The target is an alpha/beta fold hydrolase from Lactobacillus, possibly a single domain of it.

Target sequence: MLFETSDNIKINYKLTGKGKTIVLVNGFGAYQEIWSAQVSFLNNLGYQVLTYDHRNMGKSQRTEKGHNIVRLTQDLEELISFLKIKQATFMGHSMGASIIFCLIKKMANCS

Starting nanobody, numbered sequentially along the chain: EVQLVESGGGVVQPGGSLRLSCVASRIDYDLDAVAWYRQTPGNQRDWLATIINGRTPYYADSVKGRFTVSRDNAKNTVYLQMNSLRPEDTALYYCRDLTRRYWGQGTLVTVSS

All structures and outcomes here are computed predictions, and none is a measurement.

What does p.Tyr58Gly do to the starting nanobody? Tyr58, in CDR2, lies against the target's Val70, Gln74, Glu77 and Lys106 and hydrogen-bonds to Glu77.

Result: Predicted affinity decreases sharply, and no reliable complex emerges. Glycine probably leaves empty the surface that the ring covered. The starting design remains the incumbent.

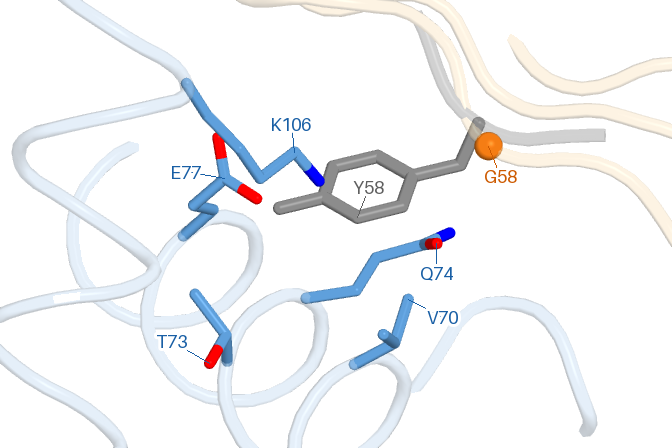
The p.Tyr58Gly site near target Val70, Gln74, Glu77 and Lys106, with the old side chain gray, the new residue orange and the target blue. These views use one predicted model apiece and draw its polar contacts as dashes; the text follows the consensus of the predictions, so the two can differ.

How does p.Tyr58Arg fare, replacing the same ring and its bond to target Glu77 with a long, positive side chain?

Result: It scores far below the incumbent, with no dependable placement. Arginine could in principle pair with glutamate, but that apparently cannot replace tyrosine's fit.

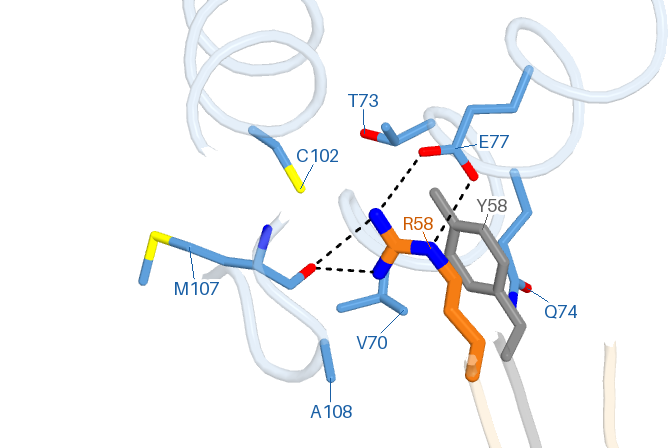
Mutation p.Tyr58Arg near target Val70, Gln74 and Glu77.

What follows from p.Arg101Phe in CDR3, where the arginine rests against Glu4 on a target strand?

Result: The predicted effect is strongly negative, and the binding arrangement becomes uncertain. A nonpolar ring is probably a poor neighbour for this acidic residue.

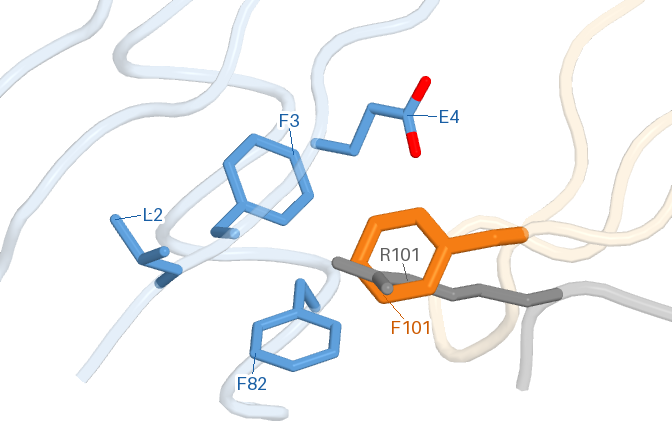
Mutation p.Arg101Phe beside target Phe3, Glu4 and Phe82.

What about p.Arg55Ile in CDR2? Arg55 touches the target's Met107 and forms a salt bridge with its Glu77.

Result: By the model, this design is less likely to bind. Ile55 touches Glu77 and Lys106, and binder Pro57 gains a backbone hydrogen bond to Lys106. However, the salt bridge goes, as do the contacts of binder Asp32 and Ile52 with target Ser81. Arginine's reach and polarity may both matter.

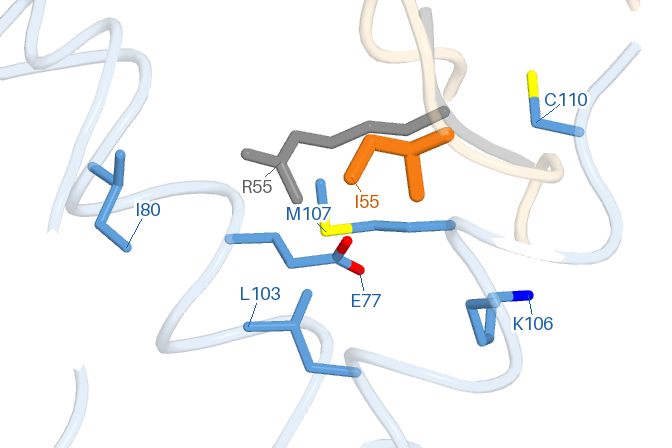
Mutation p.Arg55Ile among target Glu77, Lys106 and Met107.

How does p.Ile52Arg/p.Leu98Tyr compare? Ile52, in CDR2, sits against target Glu77, Glu78 and Ser81, while Leu98, in CDR3, meets Ser6 and Glu78.

Result: Predicted affinity falls steeply, and the model cannot settle on a complex. Both replacements are bulkier and may crowd the area around Glu78, but their effects cannot be separated.

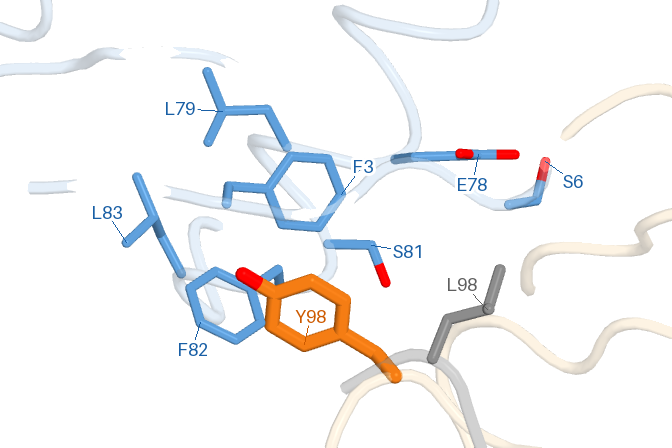
Mutation p.Leu98Tyr laid onto the earlier design's pose, near target Ser6, Glu78 and Phe82.

What happens with p.Thr99Asn? This CDR3 threonine only grazes the target's Ser81, Phe82 and Lys84.

Result: Predicted affinity increases, and this design becomes the incumbent. Asn99 hydrogen-bonds to the Ser81 side chain and the backbone of Ser81 and Phe82, and rests against Phe82. Its amide extends farther than threonine's hydroxyl and can both donate and accept hydrogen bonds, which likely suits this helix end.

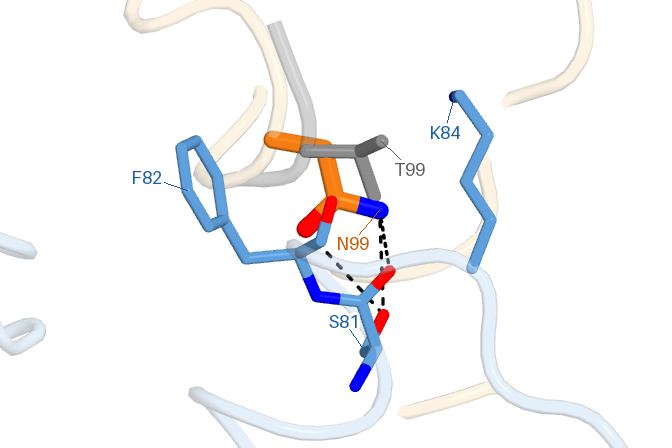
Mutation p.Thr99Asn beside target Ser81, Phe82 and Lys84.

What does adding p.Pro57Arg/p.Arg100Asn do? Pro57, in CDR2, brushes target Lys106, and Arg100, in CDR3, sits near the likewise positive target Lys84.

Result: The predicted effect is positive, and both mutations join the incumbent. Arg57 bonds to Lys106 through its backbone, while Asn100 has no lasting target contact. Binder Thr56 trades its hydrogen bond to the Lys106 backbone for one to Glu77. The Arg55 salt bridge and Asp32's bond to Ser81 disappear. Relieved repulsion or a more flexible CDR2 could explain the gain, but neither mutation is tested alone.

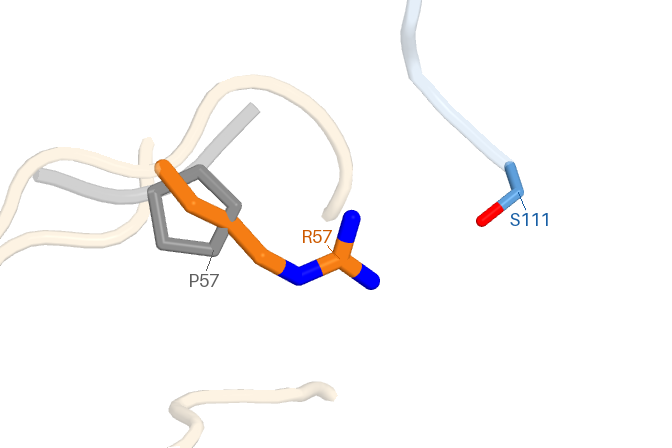
Mutation p.Pro57Arg with target Ser111.

What is the effect of p.Arg55Ile in this setting, where Arg55 lies against target Cys110?

Result: The design scores below the incumbent. Ile55 only skims Met107. Binder Asp32 gains a salt bridge to Lys84, but Asn99 loses hydrogen bonds to Ser81 and the Phe82 backbone. With no Arg55 salt bridge to lose this time, the shorter, branched side chain itself seems a poorer fit.

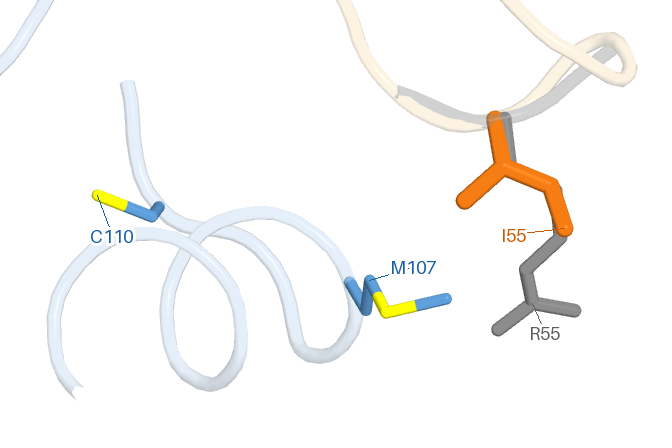
Mutation p.Arg55Ile near target Met107 and Cys110.

How does p.Asn99Leu fare? Asn99 hydrogen-bonds to target Ser81 and the Phe82 backbone.

Result: The model finds binding far less likely and offers no trustworthy arrangement. Leucine is similar in size, but its side chain cannot hydrogen-bond, suggesting that polarity matters here.

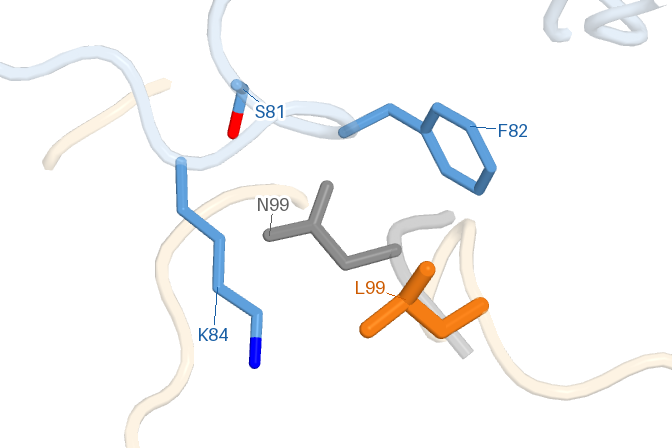
Mutation p.Asn99Leu laid onto the earlier design's pose, beside target Ser81, Phe82 and Lys84.

What does p.Ile52Phe do, given that Ile52 now contacts target Glu77 and Glu78?

Result: Predicted affinity decreases. Phe52 keeps both contacts and reaches Ser81, but binder Asn99 loses its bond to the Phe82 backbone. Binder Arg101 switches from resting on Glu4 to bonding with its backbone. The larger ring may nudge CDR3 out of position.

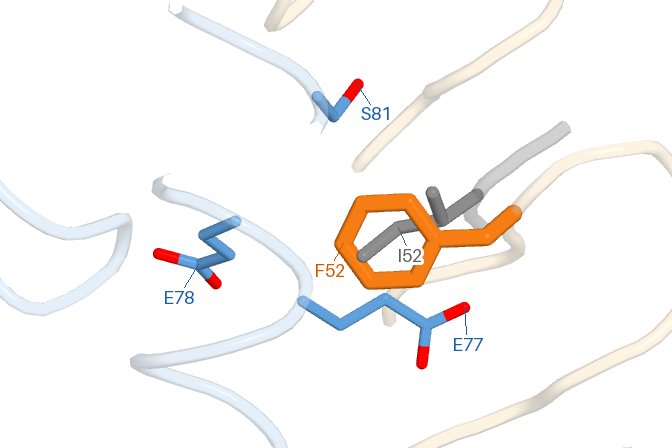
Mutation p.Ile52Phe against target Glu77, Glu78 and Ser81.

What comes of p.Tyr58Phe, which removes only a hydroxyl? In the incumbent, Tyr58 covers target Val70, Gln74 and Lys106 and hydrogen-bonds to Glu77.

Result: The predicted effect is large and negative, with no convincing complex. Since the ring remains, the hydroxyl's bond to Glu77 appears central.

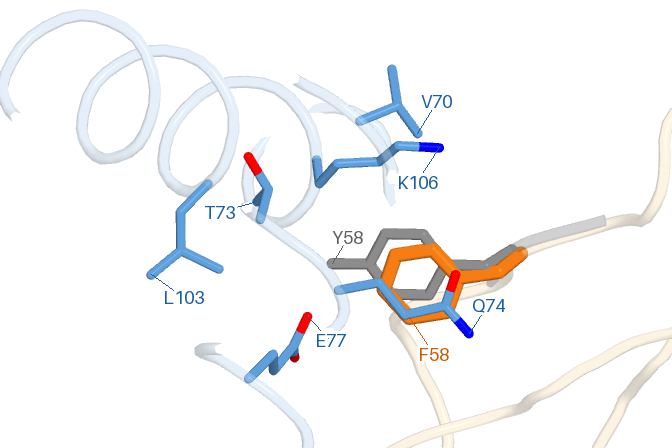
Mutation p.Tyr58Phe laid onto the earlier design's pose, among target Val70, Gln74, Glu77 and Lys106.

And p.Arg55Ser/p.Tyr58Met? Arg55 touches target Cys110, and Tyr58 bonds to Glu77 amid Val70, Gln74 and Lys106.

Result: This pair scores far below the incumbent and cannot be placed reliably. Methionine has neither ring nor hydroxyl, which could suffice to explain the drop, though Ser55 may contribute.

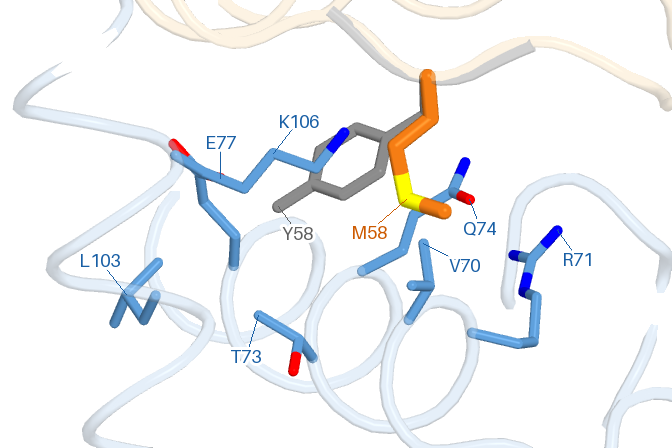
Mutation p.Tyr58Met laid onto the earlier design's pose, near target Val70, Gln74, Glu77 and Lys106.

How does p.Tyr58Arg behave in the current incumbent, where the tyrosine still bonds to target Glu77?

Result: Predicted affinity again drops sharply, leaving the pose unresolved. A hydrogen-bond donor alone seems insufficient, perhaps because it needs a rigid ring to position it.

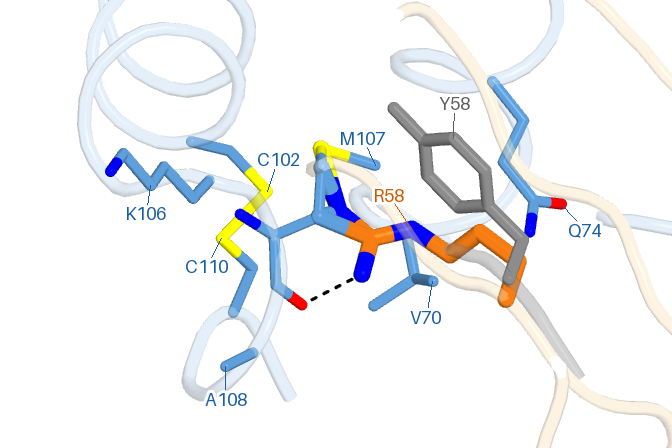
Mutation p.Tyr58Arg near target Val70, Gln74 and Lys106.

What does p.Arg57Ile/p.Asn99Gly bring? Arg57's backbone bonds to target Lys106, and Asn99 bonds to Ser81 and Phe82.

Result: The predicted effect is negative. Ile57 and Gly99 make only faint contact with Lys106 and Phe82, respectively. Binder Thr50 gains a hydrogen bond to Ser6, while Arg101 loses its packing against Glu4. The bonds lost at the mutated positions are a plausible cause, with each share unknown.

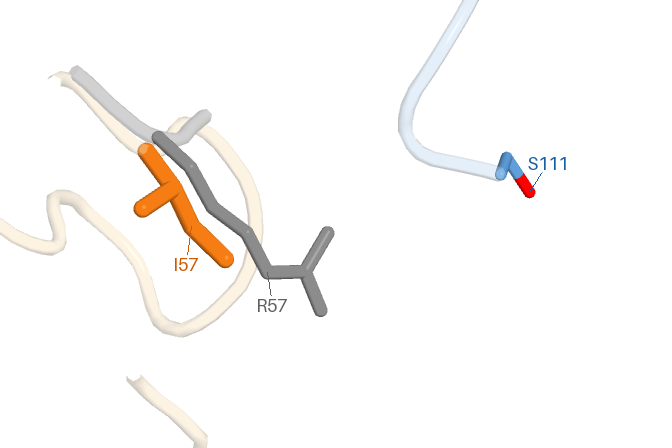
Mutation p.Arg57Ile with target Ser111.

What about p.Tyr29Asp, at a CDR1 position with no consistent target contact?

Result: It scores above the incumbent and takes its place. Asp29 makes no consistent contact either, so the contacts do not explain the gain.

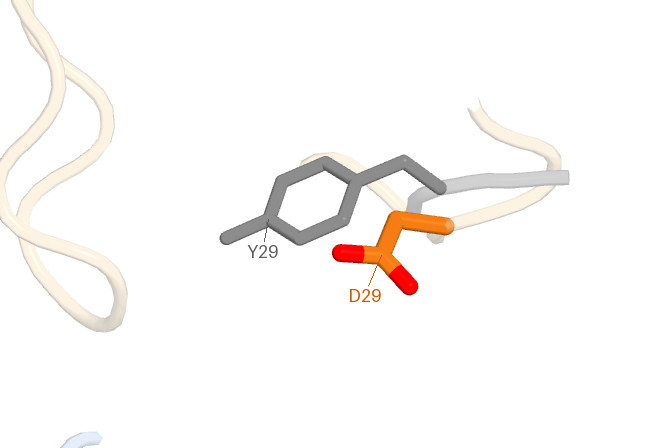
Mutation p.Tyr29Asp, with no target residue close enough to draw.

How does p.Ile52Thr/p.Thr56Ser compare? Ile52 meets target Glu77 and Glu78, while Thr56 bonds to Glu77 and leans on Lys106.

Result: By the model, binding is much less likely, and no firm arrangement appears. Both side chains shrink, possibly loosening the fit around Glu77, though neither can be singled out.

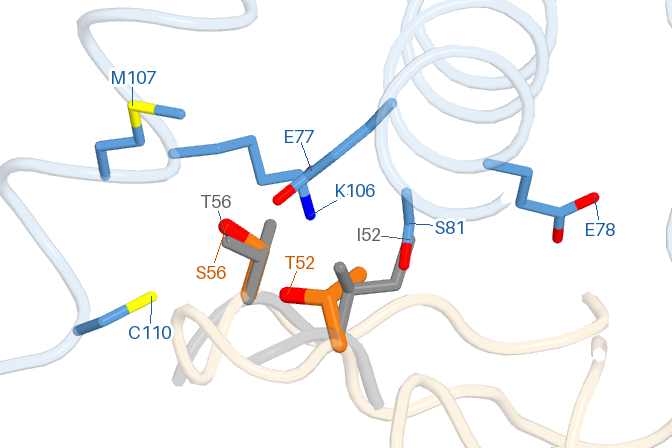
Mutations p.Ile52Thr/p.Thr56Ser laid onto the earlier design's pose, near target Glu77, Glu78 and Lys106.

The best design overall carries p.Tyr29Asp/p.Pro57Arg/p.Thr99Asn/p.Arg100Asn. It scores far above the starting nanobody, and its interface is predicted with confidence.

Final sequence: EVQLVESGGGVVQPGGSLRLSCVASRIDDDLDAVAWYRQTPGNQRDWLATIINGRTRYYADSVKGRFTVSRDNAKNTVYLQMNSLRPEDTALYYCRDLNNRYWGQGTLVTVSS

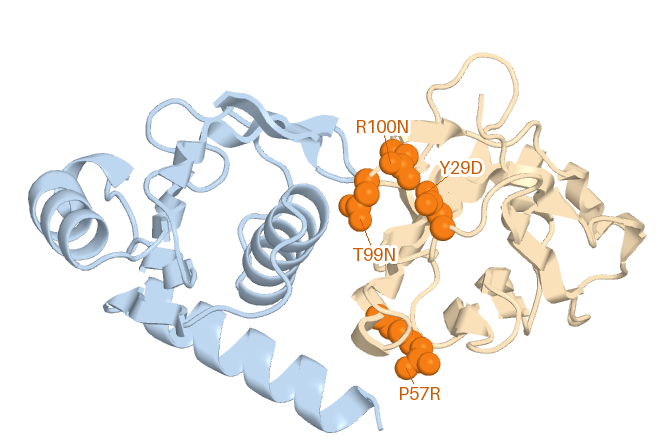
The final complex, with the target pale blue, the binder pale orange and side chains that differ from the start as orange spheres.

For this target, the predictions favor a binder that covers the helix from Val70 to Phe82 with well-placed hydrogen bonds. The clearest preference is tyrosine at binder position 58, its ring against target Val70, Gln74 and Lys106 and its hydroxyl on Glu77. Asparagine at 99 suits target Ser81 and Phe82. Position 52 favors medium-sized isoleucine over phenylalanine, and arginine is preferred at 55 and at 101, beside target Glu4.

Binder Thr56, Arg57, Leu98 and Asn100 belong to the favored design but were tested only in pairs, and Asp29 helps for unexplained reasons. Framework Tyr37 at target Ser6, Trp47 and Thr50 at Gln74, and Asp32's salt bridge to Lys86 complete the modelled interface, though none was varied. The predictions argue against replacing Tyr58, enlarging position 52, or putting nonpolar side chains at 55, 99 or 101.